Engineer: The target is an antitoxin SocA-like Panacea domain-containing protein from Pseudomonadota, possibly just one domain of it.

Target sequence: MTLPLKSVANSFLQADFRDGFASISPMKIQKLVYLAHGWNLAINDEPLISEKFEAWPYGPVEEELYHIFKQYGNGPIRDYAKSWAGNEEKAFVVSDANSGFYDIFNRVMQKYGHFTALQLSALTHQPGTPWSETRANGWPEIPDDMIRDHFRELAAHGG

Starting 84-residue minibinder: MTLLEAFERDPDFAERVQDLARRVAERAAERGRADLNVNITPEGLTISSNEDESLVLTADALRRMIASGGSVEEIDRLIAALER

Backbone model:
């Protein structure tokens, strides 16, 4: 079962804001969501989000998420993505009750949360990644099956 | 800035947010949604259920809602937003 893109992204921002920081840039949020999606595919055999990543020059990017946060440039995101609820825009996060999501979320934050956006970009756009294969073949989207297989290989080799 | 820092700078705002949180919880119970958890956290007021999503109201969103009166109708819309 997939989760709403904006809520997944907002859960990363929530953790950042809870500590009184605003440290996650548009590039970093893209990589954190991608990594969460990949680990969910590997561990739970399900996509985390229904949206697809594309192989942009600096790594995997989800297009809707790019447009939501592009105004922040290379600086920190300072507000949540909004969704319409009736006649108002509201901020949603993944519920604390979703233990499956937060197991993946905590793994991602523990392993990758301290990396800079550039370090995460470097991890995700190397030869032998789903990104590189997608670019080599000119595909419009990175196939989820390739992402799953890649992250399963990472899990088999300790990470 | 965290919500707690905003409360330190504006105690009246803190009192109004606490009142709003109580009213949301009471209204949710009246509507048969006693399952909803209403919490004041450093990053905002959260309204959570056992479903997939929780609503988060930042300090700015709370100020706007309080300025508009925080009516029963506004509270009902918050509760309904979790069912979208």
């Amino acid at each position: 079962m997939t989760l709403p893109l904006k809520s997944v992204a907002n859960s990363f921002l929530q953790a950042d804001f809870r500590d009184g920081f605003a440290s996650i840039s548009p590039m970093k949020i893209q990589k954190l969501v991608y990594l969460a999606h990949g680990w969910n595919l590997a561990i739970n055999d399900e996509p985390l989000i229904s949206e697809k990543f594309e192989a942009w020059p600096y790594g995997p990017v989800e297009e809707e998420l790019y447009h939501i946060f592009k105004q922040y440039g290379n600086g920190p995101i300072r507000d949540y993505a909004k969704s319409w609820a009736g006649n108002e825009e509201k901020a949603f996060v993944v519920s604390d009750a979703n233990s499956g999501f937060y197991d993946i979320f905590n793994r991602v934050m523990q392993k990758y949360g301290h990396f800079t956006a550039l370090q995460l970009s470097a991890l995700t756009h190397q030869p032998g990644t789903p990104w590189s294969e997608t670019r080599a073949n000119g595909w419009p989207e990175i196939p989820d099956d390739m992402i799953r297989d890649h992250f399963r290989e990472l899990a088999a080799h300790g990470g | 800035m965290t919500l707690l820092e905003a409360f330190e700078r504006d105690p009246d705002f803190a009192e109004r947010v606490q009142d709003l949180a109580r009213r949301v919880a009471e209204r949710a119970a009246e509507r048969g949604r006693a399952d909803l958890n209403v919490n004041i956290t450093p990053e905002g007021l959260t309204i959570s259920s056992n479903e997939d999503e929780s609503l988060v109201l930042t300090a700015d969103a709370l100020r706007r809602m309080i300025a508009s009166g925080g009516s029963v109708e506004e509270i009902d819309r918050l509760i309904a937003a979790l069912e979208r």

Where is the site?

Analyst: It spans the target's strand residues around K90 to V94, nearby loops, and helical S7, Q14, F17 and R18. The binder's third strand pairs with that target strand. Structures are modeled, and every binding verdict is a prediction drawn from them.

Engineer: Mutations always name binder residues. Round one is D52F+R84H. Loop residue D52 touches the target's L3 and pairs backbones with S95, while R84 rests on target F92.

Analyst: Predicted binding is reduced. F52 keeps those contacts and adds target M1 and P4, but H84 leaves F92, a loss that may outweigh the gain.

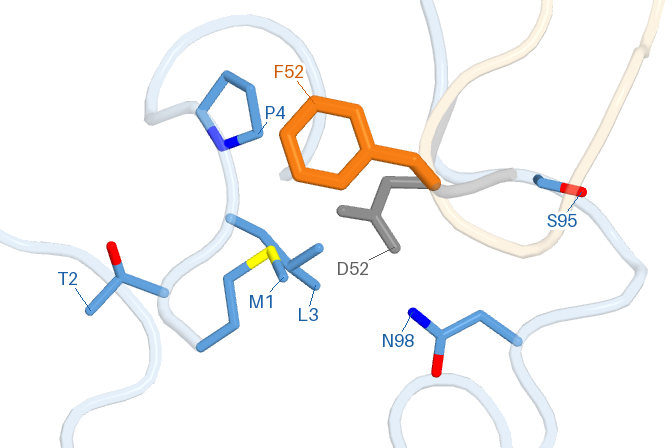
D52F near target M1, L3, P4 and S95, with the old side chain gray, the new orange and target residues blue. Only one of the repeated predictions is pictured each time, with dashes for its possible hydrogen bonds; the text counts only contacts that most of the models share.

Engineer: What about E53L+A81V? Strand residue E53 lies against target P4, S7 and F92, hydrogen-bonding to S7. Helical A81 grazes target A85 and F92.

Analyst: The pair is expected to hurt. V81 makes fuller contact, but leucine cannot hydrogen-bond to the S7 hydroxyl, a plausible cost.

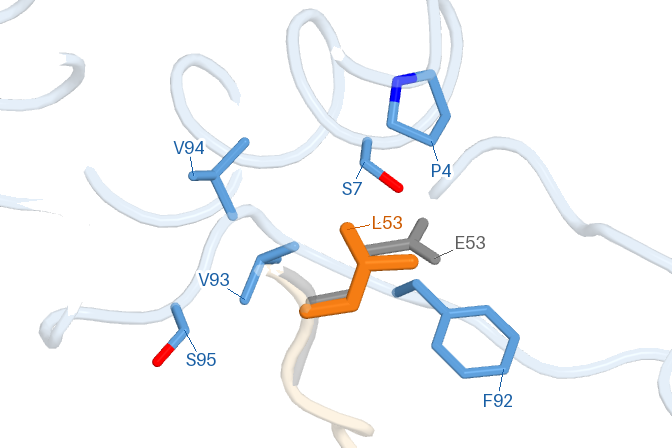
E53L beside target P4, S7 and F92.

Engineer: Next is D52E+L78F, changing D52 by target L3 and S95, and helical L78, which brushes target K90.

Analyst: Predicted binding falls sharply. No reliable bound arrangement emerges, so contacts cannot explain why.

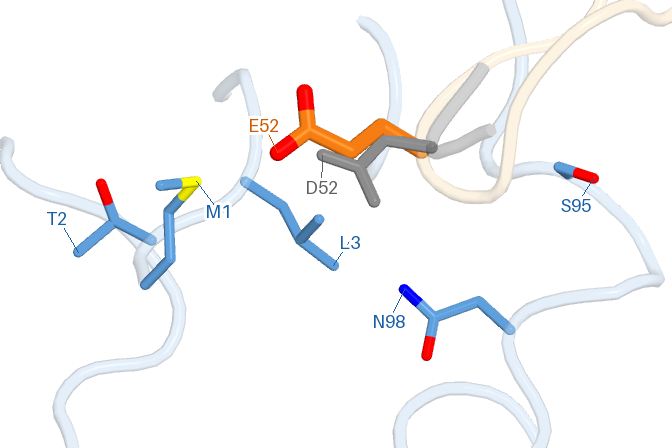
D52E with target M1, L3, S95 and N98.

Engineer: And E51D+V56L? Loop residue E51 has a backbone hydrogen bond to target S95. Strand residue V56 touches target Y80 and V93 and pairs backbones with A91.

Analyst: These are expected to help, and both enter the baseline. D51 only skims S95, while L56 keeps valine's partners. The larger leucine may fill that hydrophobic spot better, though neither mutation is isolated.

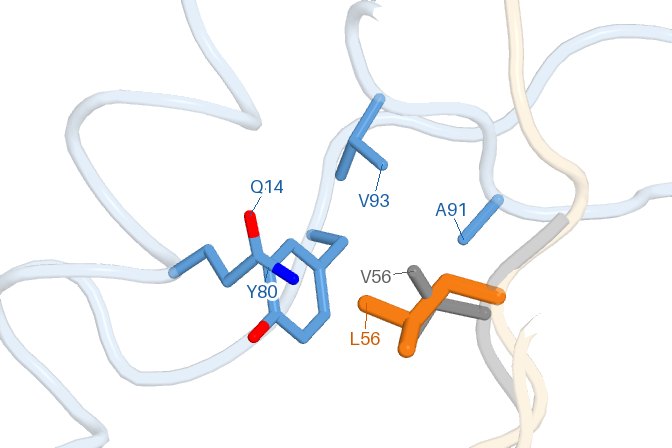
V56L among target Y80, A91 and V93.

Engineer: Now F7M+E43M. Helical F7 has no stable target contact. Loop residue E43 meets target Q14 and forms a salt bridge with R18.

Analyst: Predicted binding improves, and both are carried forward. M7 stays off the interface, while M43 lies across target Q14, F17 and R18. A flexible nonpolar chain may suit the ring and neighboring side-chain carbons better than a charge, though F7M could contribute indirectly.

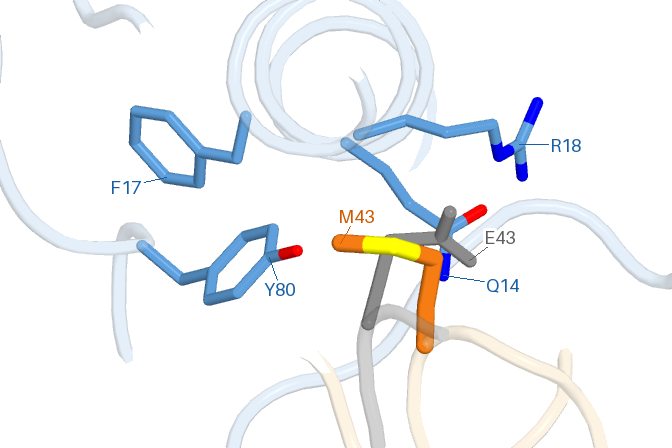
E43M against target Q14, F17 and R18.

Engineer: How does D51G+R77K+L78F fare? D51 now has a backbone hydrogen bond to target N98, helical R77 forms a salt bridge with target E88, and L78 skims target K90.

Analyst: It is expected to hurt badly. K77 keeps the bridge and F78 presses against K90, but G51 loses the N98 bond. Glycine may loosen the loop, or phenylalanine may fit poorly.

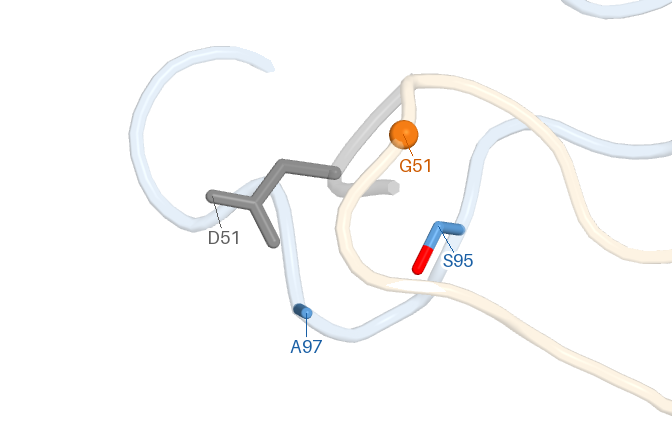
D51G near target S95 and A97.

Engineer: M43E+L56V restores two starting residues. M43 covers target Q14, F17 and R18, and L56 sits against target Y80 and V93.

Analyst: Predicted binding is greatly reduced. Yet E43 regains a hydrogen bond to Q14 and the R18 salt bridge, and V56 keeps leucine's partners. Those polar bonds apparently cannot replace the nonpolar fit of M43, L56 or both.

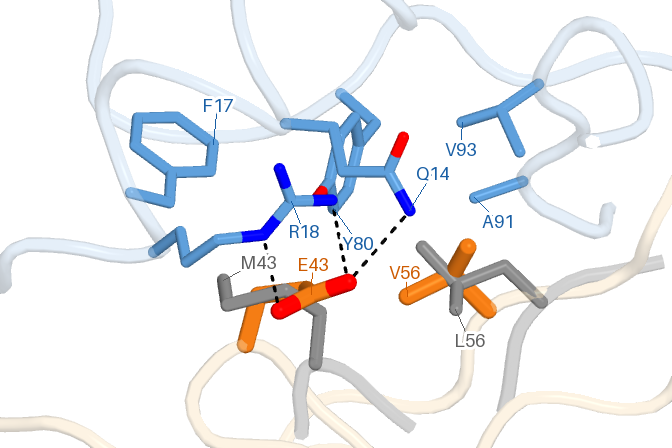
M43E and L56V with target Q14, F17, R18, Y80, A91 and V93.

Engineer: Consider E5A+M65I+L82A. Helical E5 and M65 make no lasting target contact, and helical L82 just reaches target F92.

Analyst: The combination is expected to help and becomes the baseline. None of the new residues steadily touches the target, and the binder's E74 now sits near like-charged target E88. The contacts don't explain the gain.

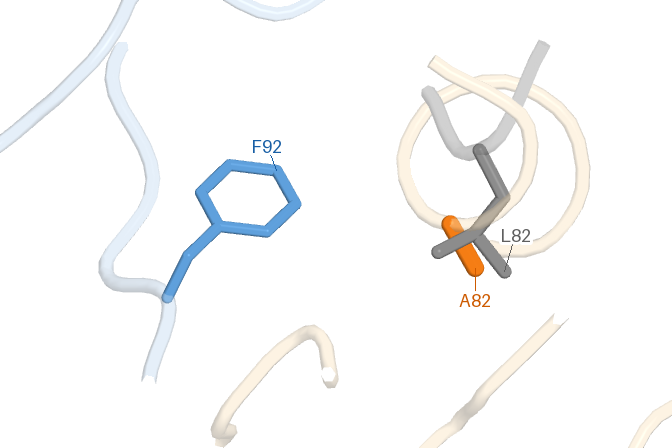
L82A near target F92.

Engineer: What of D51E+L55Y? D51 touches target A97 and bonds through backbone to N98. Strand residue L55 lies on target K90 and F92.

Analyst: Predicted binding declines. E51 keeps its contacts and Y55 adds a hydrogen bond to K90, but binder L56 loses target V93, and the salt bridge to target E88 disappears. The bulky ring may displace its neighbors.

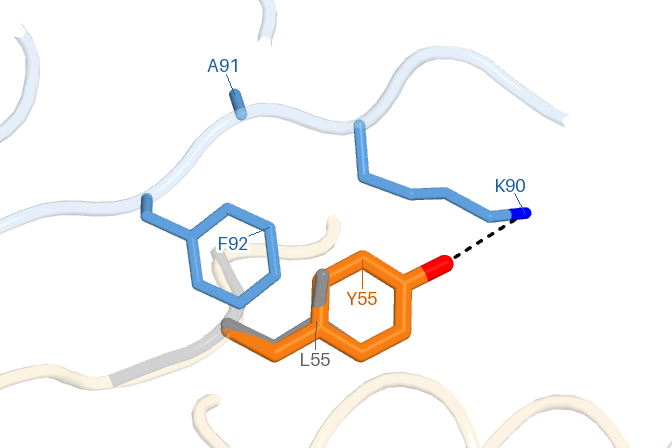
L55Y beside target K90, A91 and F92.

Engineer: Then D52I+A61D. D52 still meets target L3 and S95, and helical A61 has no regular target partner.

Analyst: Predicted binding is essentially unchanged, so the baseline stands. D61 stays clear. I52 keeps the backbone pairing and trades L3 for target M1 and P4, while binder E53 loses packing against target P4 and S7. Gains and losses may cancel.

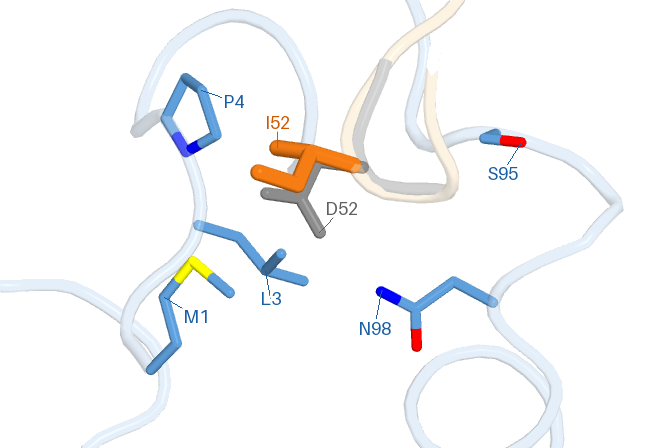
D52I with target M1, L3, P4 and S95.

Engineer: M43N+D52E alters the residue on target Q14, F17 and R18, and the one by target L3 and S95. What follows?

Analyst: A steep drop in predicted binding, with no trustworthy placement of the binder. Both rounds containing D52E end this way, which makes it suspect, although it never appears alone.

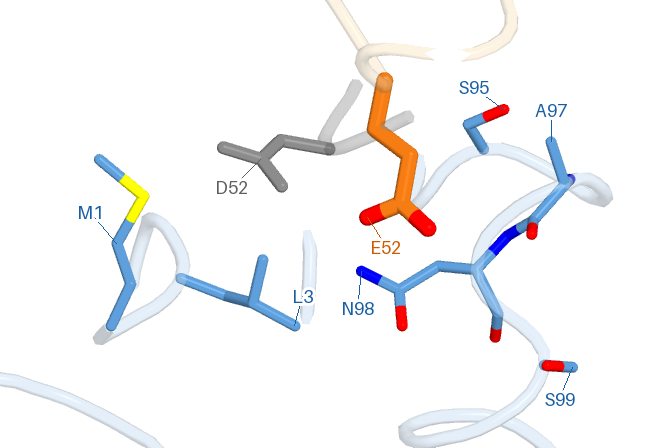
D52E, overlaid on the earlier design's pose, near target L3, S95 and N98.

Engineer: And N50Q+E53Q? Loop residue N50 grazes target S95. E53 contacts target P4 and F92 and hydrogen-bonds to S7.

Analyst: That is expected to hurt. Q50 still only grazes S95. Q53 keeps the hydrogen bond but fits less closely against S7, and binder D52 loses target L3. A neutral amide may be a poorer partner here than a carboxylate.

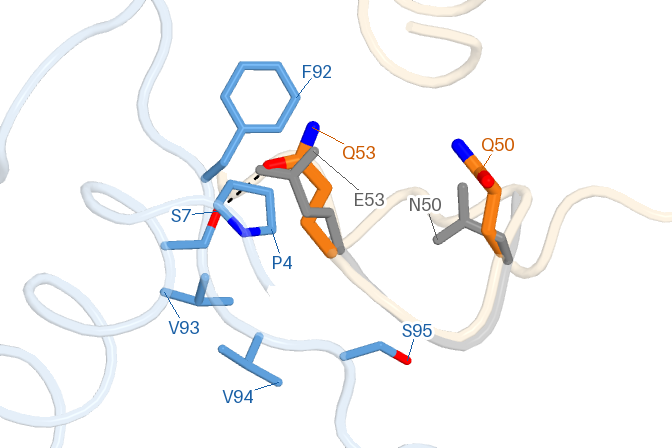
E53Q and N50Q with target P4, S7, F92 and S95.

Engineer: E53D+A81L shortens the acid facing target P4, S7 and F92, and enlarges A81, which lightly touches target A85, K90 and F92.

Analyst: Here predicted binding is reduced. D53 still bonds to S7 but misses P4, while L81 leans on A85 and K90. Glutamate's reach may matter alongside its charge.

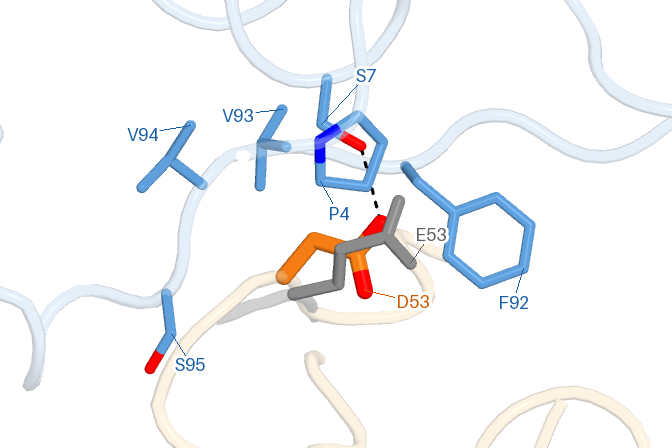
E53D beside target P4, S7 and F92.

Engineer: Next, N50Q+E53M+L78E. N50 skims target S95, E53 bonds to target S7, and L78 brushes target K90.

Analyst: Together they are expected to hurt severely. Q50 drifts off the target, and M53 retains target P4 and F92 but loses S7. E78 gains a salt bridge with K90 yet approaches target E88. Repulsion there may compound the lost hydrogen bond.

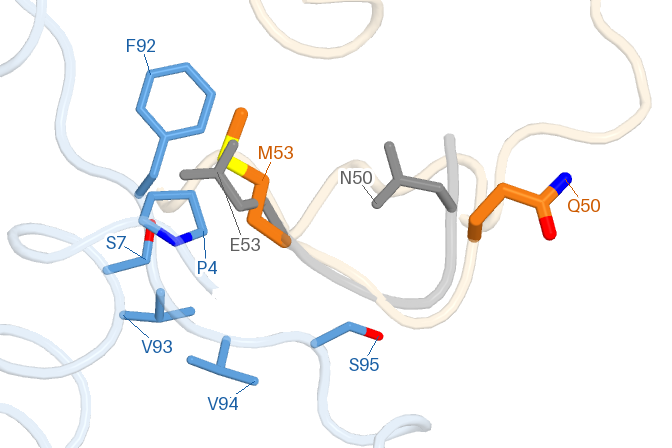
E53M and N50Q with target P4, S7, F92 and S95.

Engineer: How about P42Q+L55I? Loop residue P42 rests against target R18, and L55 against target K90 and F92.

Analyst: Predicted binding weakens. Q42 keeps R18, but I55 touches only F92. Isoleucine branches nearer the backbone and probably cannot span both partners.

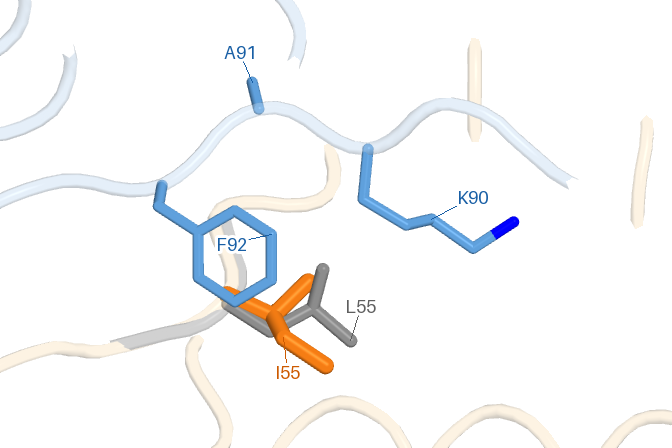
L55I with target K90, A91 and F92.

Engineer: And L55I+L78G, where L55 spans target K90 and F92, and L78 lightly meets K90?

Analyst: The predicted loss of binding is large. I55 again misses K90, and G78 has no stable target contact. The drop exceeds the previous round's, which points toward L78G, perhaps because glycine destabilizes the binder's helix.

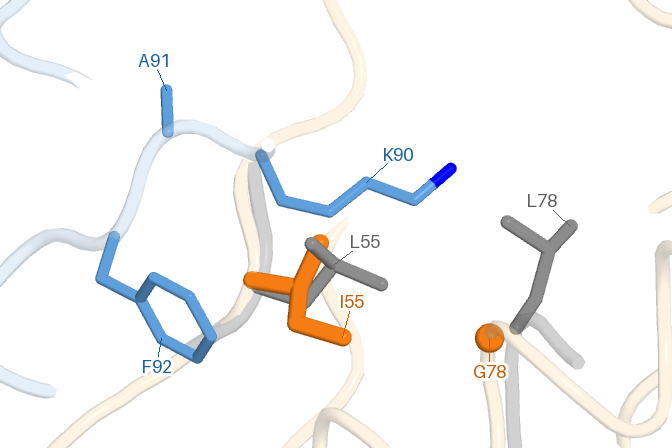
L55I and L78G near target K90, A91 and F92.

Engineer: Which design is best overall?

Analyst: The round eight baseline, carrying E5A+F7M+E43M+E51D+V56L+M65I+L82A. Its predicted binding is greatly improved over the start, and its interface is modeled with confidence.

Final sequence: MTLLAAMERDPDFAERVQDLARRVAERAAERGRADLNVNITPMGLTISSNDDESLLLTADALRRIIASGGSVEEIDRLIAAAER

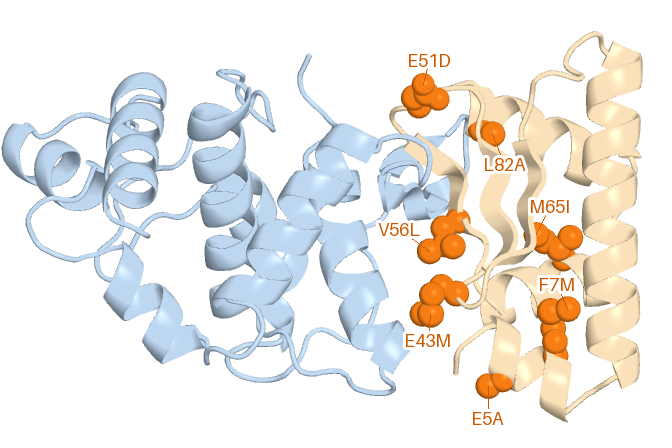
The final complex, with the target pale blue, the binder pale orange and side chains that differ from the start as orange spheres.

Engineer: So what does this target want from a binder?

Analyst: The predictions favor backbone pairing from binder positions 52, 54 and 56 to target S95, V93 and A91. Along that strand, they favor glutamate at 53, reaching target P4 and bonding to S7, leucine at 55 across target K90 and F92, and leucine at 56 against target Y80 and V93. Methionine at 43 appears to suit target Q14, F17 and R18. The best design also keeps P42 against target R18, D51 by target A97 and N98, and R77 bridging to target E88.

They disfavor glutamate at 52, replacing E53 or L55, and disturbing L78, whose every substitution accompanies a large predicted loss despite its light contact. These preferences are inferred from combined mutations, and they suggest that an extra hydrogen bond or salt bridge is a poor trade when it costs nonpolar fit.